An exposed phenylalanine sits on a helix of the target, a RelE/ParE family plasmid stabilization protein from Lachnospiraceae. Lysines lie close by, and the site runs on from there across a hydrophobic stretch to an acidic patch.

The target sequence: MIYNIISTEEMEILLDECIRYLIFKLKNKGAAQHLLEGVSQIYDMLETNPYVYKISQDYFMKSFEYHEAKVTGMDYVIIYKIVDKNVYILGIFHTLENYENKIRLFWKKDIF

The starting binder, an antibody Fv: VH: EVQLVESGGGLVQPGGSLRLSCAASGYTFSLDWTHWVRQAPGKGLEWIGEIDGEGFFTNYADSVKGRFTISADTSKNTAYLQMNSLRAEDTAVYYCARTKLLFALEYWGQGTLVTVSS VL: DIQMTQSPSSLSASVGDRVTITCRASQSIRILFHWYQQKPGKAPKLLIKYAHRLLSGVPSRFSGSRSGTDFTLTISSLQPEDFATYYCQQGNILSHTFGQGTKVEIK

HC and LC mark the binder's heavy and light chains, and numbering is sequential along each chain. Every structure and binding outcome here is predicted, and none is measured.

Is there any binding benefit from LC I31F? The prediction shows no benefit and no harm. In CDR-L1, Ile31 rests against the target's Leu36, Val39 and Tyr43. Phenylalanine keeps these and reaches Leu15 and Ser40 too, but the wider contact brings no advantage, so the starting design remains the incumbent.

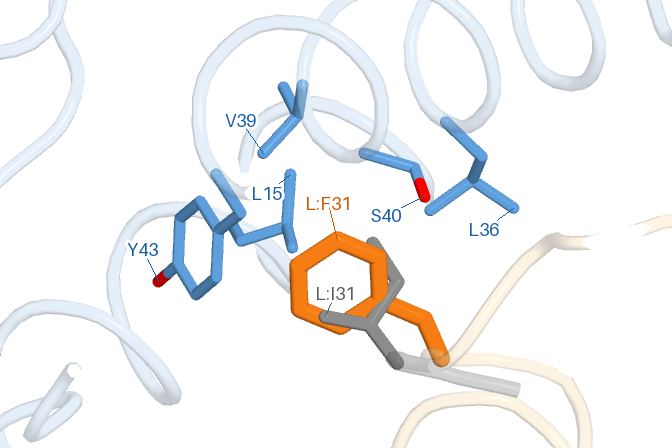
LC I31F is shown with the old side chain in gray, the new one in orange, and target Leu15, Leu36, Val39, Ser40 and Tyr43 in blue. Throughout, dashed lines are the polar contacts of just the one model drawn; the text follows the consensus of the predictions, so the two can differ.

Is the HC G53F mutant a worse binder than the incumbent? No, it is predicted to bind about the same. Neither glycine nor phenylalanine makes lasting contact with the target from this CDR-H2 position, and the glycine stays.

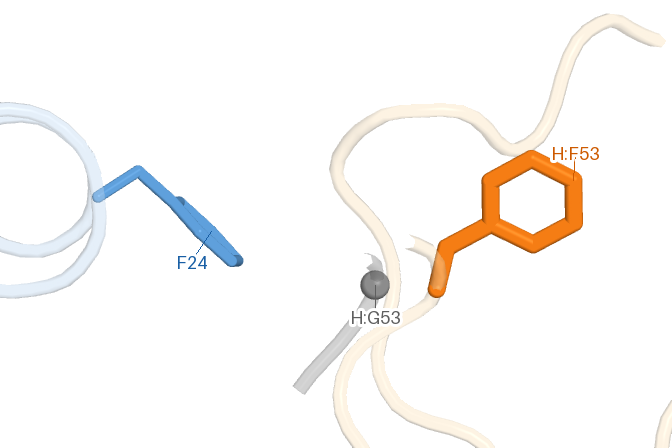
HC G53F is shown with target Phe24.

Would swapping the incumbent for LC R30Y improve binding? No, the computed change is a lateral one. CDR-L1 Arg30 lies against target Tyr43 and forms a salt bridge with Glu47. Tyrosine keeps Tyr43 and trades the bridge for a hydrogen bond to Ser7. Nearby, LC Ser28 gains a hydrogen bond to target Asp44, while LC Ile31 loses Leu36 and Val39. Gains and losses may cancel, and arginine stays.

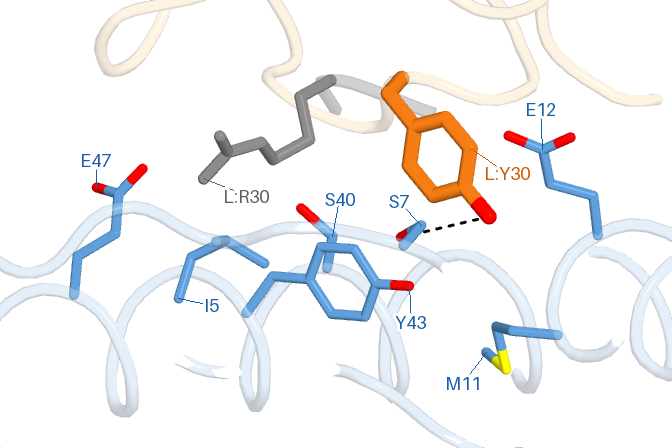
LC R30Y appears among target residues including Ser7, Tyr43 and Glu47.

Does HC F57W bring any benefit? It is predicted neither to help nor to hurt. CDR-H2 Phe57 touches target Ile23 and Lys27, whereas tryptophan touches Ile23, Phe24 and Lys29. The larger ring seems only to rearrange its partners, and it is not adopted.

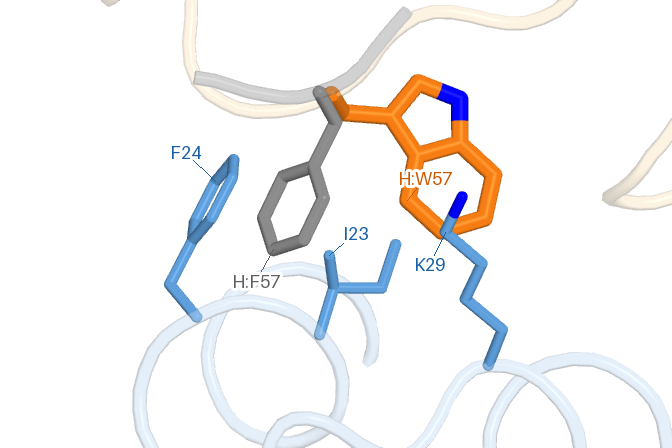
HC F57W is shown with target Ile23, Phe24 and Lys29, the old binder overlaid on the new pose.

Does HC F56Y make a worse binder? No, modelled binding is much the same. This CDR-H2 ring only grazes the target, at Lys27 before and Phe24 after, so the added hydroxyl probably has little to engage. The incumbent stands.

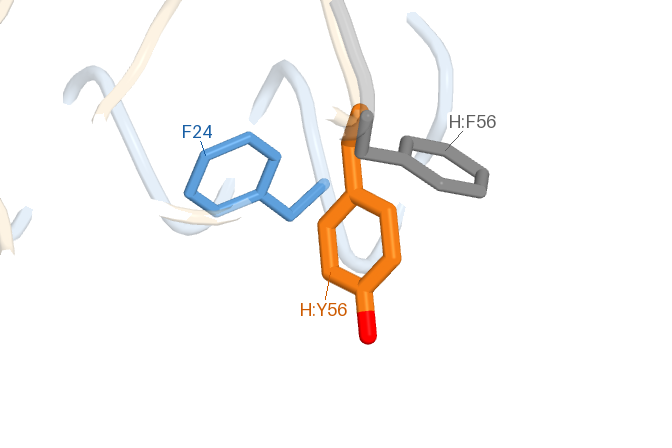
HC F56Y is shown with target Phe24, the old binder overlaid on the new pose.

Would HC L102F be an improvement? No, the prediction is a sideways step. CDR-H3 Leu102 sits against target Leu15, and phenylalanine adds Leu36. However, LC Ile31 loses Leu36 and LC Arg53 loses its hydrogen bond to the target's Ser7 backbone, which may offset the gain. Leucine stays.

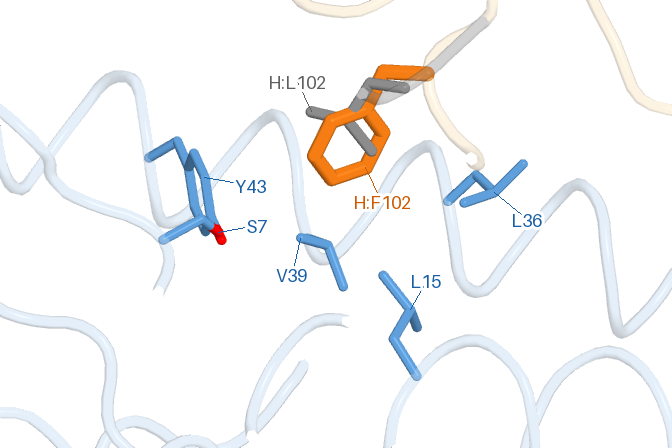
HC L102F is shown near target Ser7, Leu15 and Leu36, the old binder overlaid on the new pose.

Is anything gained from HC F57D? Yes, there is a predicted benefit. The CDR-H2 ring's contacts with target Ile23 and Lys27 give way to a salt bridge with Lys29. Elsewhere, HC Leu102 picks up target Asp16 and LC Asn92 lets go of Gln33. Since tryptophan also reaches Lys29 without benefit, the complementary charge is the likely reason. This mutant becomes the incumbent.

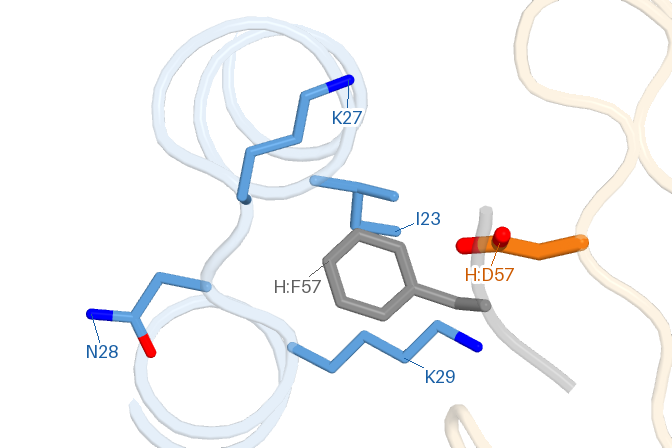
HC F57D is shown with target Ile23, Lys27, Asn28 and Lys29.

Is HC L102Y a worse binder than this new incumbent? Yes, it is predicted to bind worse. Leucine fits against target Leu15 and Asp16, while tyrosine offers only a backbone hydrogen bond to Asp16. HC Trp33 also loses target Ile23, and LC Arg66 its salt bridge with Glu47. Given that phenylalanine is tolerated in the starting design, the hydroxyl may be what suits this spot poorly. The mutation is dropped.

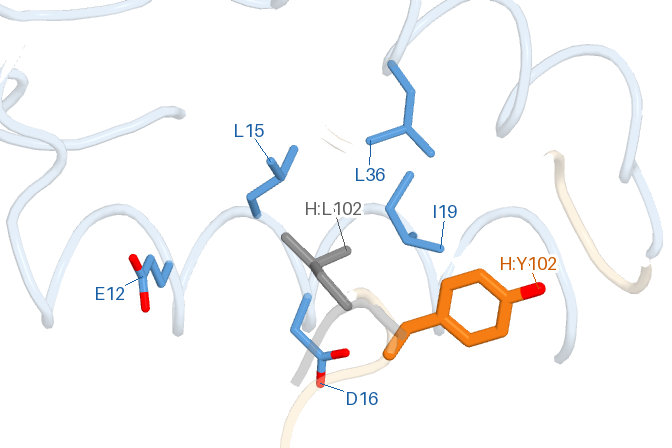
HC L102Y appears with target Glu12, Leu15, Asp16, Ile19 and Leu36.

Would trading the incumbent for LC I29V improve matters? No, computed binding stays level. CDR-L1 Ile29 merely brushes target Gln33, Leu36, Glu37 and Ser40, and the shorter valine has no persistent contact. There is apparently little to lose, and the incumbent is kept.

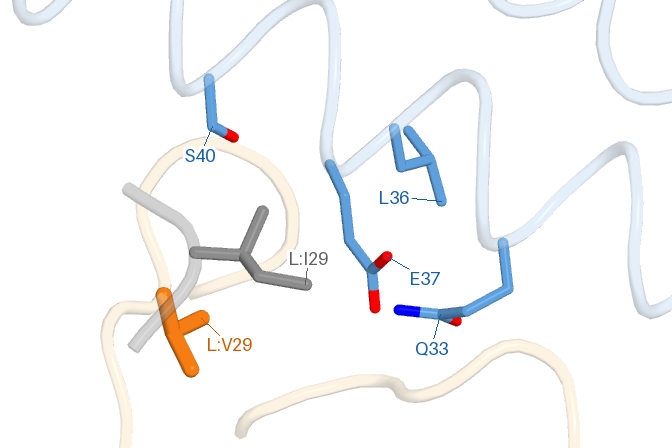
LC I29V is shown with target Gln33, Leu36, Glu37 and Ser40.

Does binding benefit from LC I93W? No, the mutation is a predicted liability. CDR-L3 Ile93 nestles among target Ile23, Lys29, Ala32, Gln33 and Leu36, and its backbone hydrogen-bonds to Gln33. Tryptophan retains only the packing against Gln33, while HC Asp52 loses target Phe24 and HC Leu102 loses Asp16. The indole is probably too bulky for this niche, and isoleucine stays.

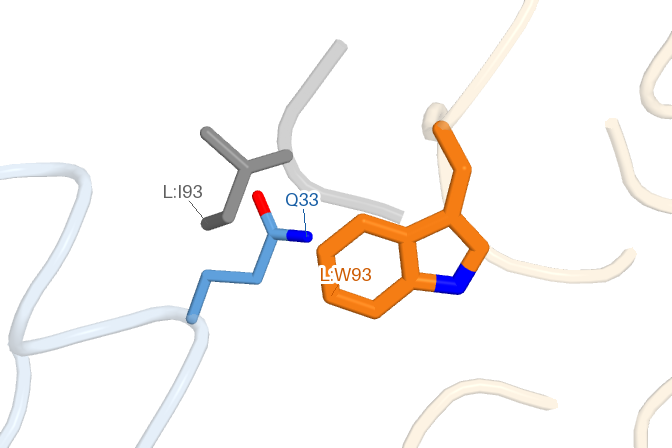
LC I93W is shown with target Gln33, the old binder overlaid on the new pose.

Is the binder worse after HC L101H? No, it is expected to bind about as well. CDR-H3 Leu101 leans on target Asp16, and histidine does the same while adding a hydrogen bond. That bond may only repay the cost of taking polar groups out of water. The incumbent is unchanged.

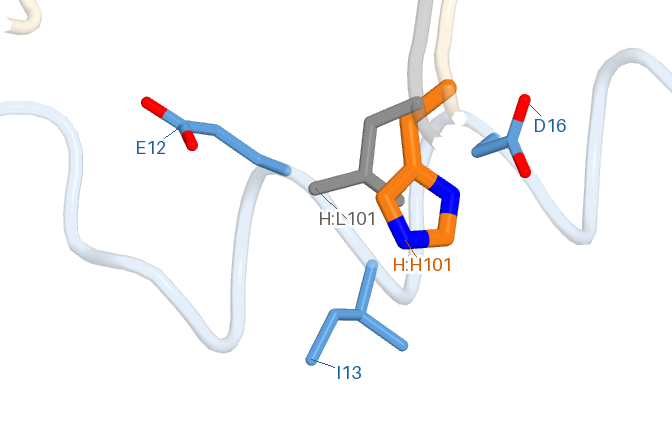
HC L101H appears with target Glu12, Ile13 and Asp16.

Would switching to HC L102P improve on the incumbent? No, it is a large predicted setback. Leucine's contacts with target Leu15 and Asp16 vanish, and proline just skims Ile23. Proline restricts the backbone and lacks an amide hydrogen, so it may reshape CDR-H3 as well as remove packing. It is discarded.

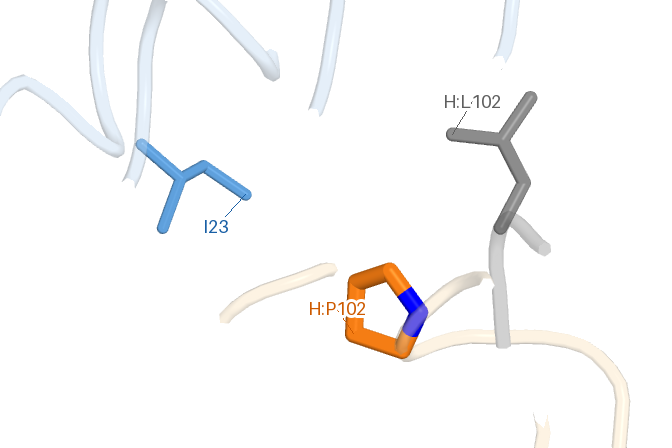
HC L102P is shown with target Ile23, the old binder overlaid on the new pose.

Is there any advantage in HC N59V? The prediction finds neither advantage nor harm. CDR-H2 Asn59 has only a glancing contact with target Lys29, and valine has no regular partner. The position appears peripheral, and asparagine stays.

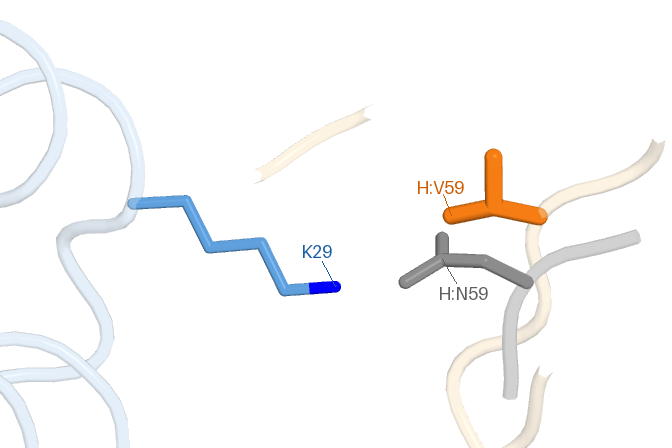
HC N59V is shown with target Lys29.

Does LC L32R bind worse than the incumbent? Yes, it is predicted to bind far worse. CDR-L1 Leu32 presses against target Leu36, but the mutant cannot be placed on the target with confidence, so its contacts are unknown. Forcing a charge against a hydrophobic surface is a plausible cause. Leucine is retained.

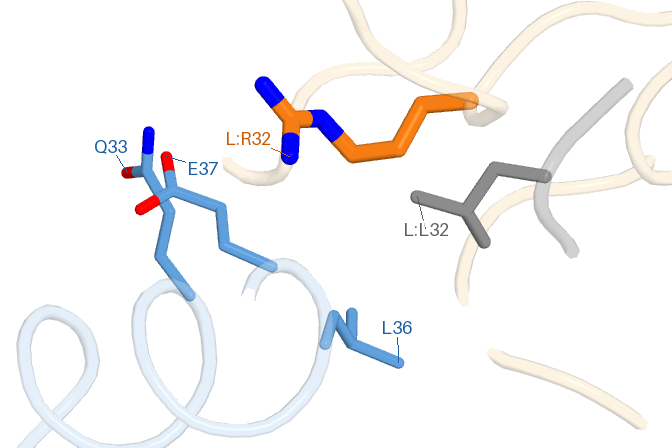
LC L32R appears with target Gln33, Leu36 and Glu37.

Would replacing the incumbent with HC L31Y improve binding? Yes, it is a predicted improvement. CDR-H1 Leu31 contributes only a backbone hydrogen bond to target Arg20. Tyrosine keeps it, lies against Phe24 and Lys25, and hydrogen-bonds to Lys25. A ring with a polar tip seems well matched to this aromatic and charged pair. Meanwhile, LC Arg30 adds packing against target Glu47, and LC Ile31 shifts from Leu36 to Leu15. The mutation is carried forward.

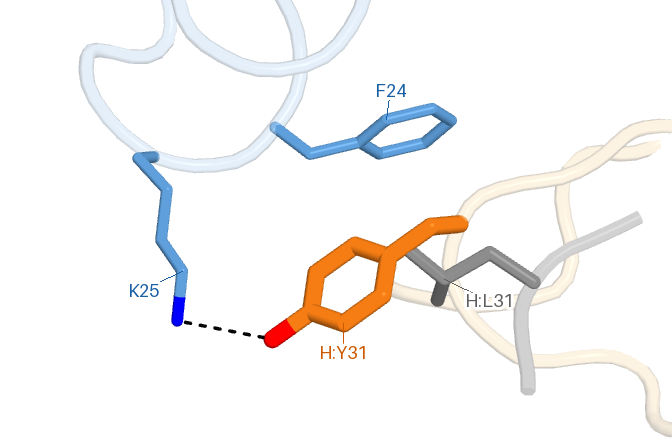
HC L31Y is shown with target Phe24 and Lys25, the old binder overlaid on the new pose.

The best design overall is HC L31Y/F57D with the LC unchanged. It is predicted to bind far better than the start, and its interface is modelled with confidence.

Its sequence: VH: EVQLVESGGGLVQPGGSLRLSCAASGYTFSYDWTHWVRQAPGKGLEWIGEIDGEGFDTNYADSVKGRFTISADTSKNTAYLQMNSLRAEDTAVYYCARTKLLFALEYWGQGTLVTVSS VL: DIQMTQSPSSLSASVGDRVTITCRASQSIRILFHWYQQKPGKAPKLLIKYAHRLLSGVPSRFSGSRSGTDFTLTISSLQPEDFATYYCQQGNILSHTFGQGTKVEIK

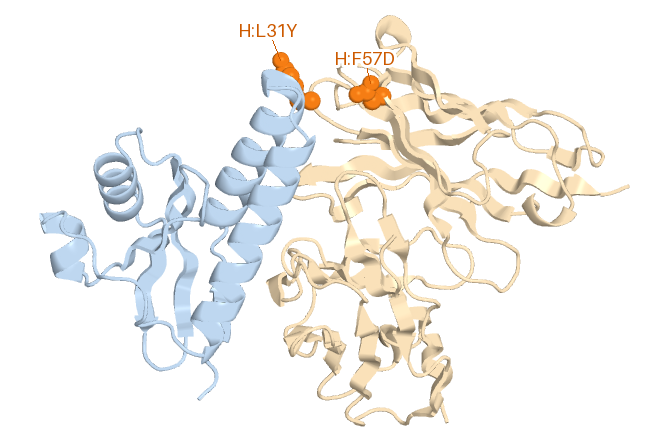
The whole final complex shows the target in pale blue and the binder in pale orange, with the HC L31Y/F57D side chains as orange spheres.

What, then, does this target want from a binder? Around target Phe24 and Lys25, the predictions favor tyrosine at HC 31, with HC Trp33 also against Phe24 and HC Asp32 paired with target Arg20. At HC 57 they favor aspartate over an aromatic ring, although its salt bridge to target Lys29 is not among the final model's contacts, so that explanation remains tentative.

Across the middle, they favor keeping hydrophobic side chains of moderate size: HC Leu102 against target Leu15 and Asp16, LC Leu32 against Leu36, and LC Ile93 among Ile23, Ala32 and Leu36. The target's acids meet arginines, with LC Arg53 at Glu12 and LC Arg30 and Arg66 at Asp44 and Glu47, though tyrosine serves about as well at LC 30.

Extra contacts alone do not ensure better predicted binding. The predictions argue against tyrosine at HC 102 and tryptophan at LC 93, and most strongly against proline at HC 102 and arginine at LC 32.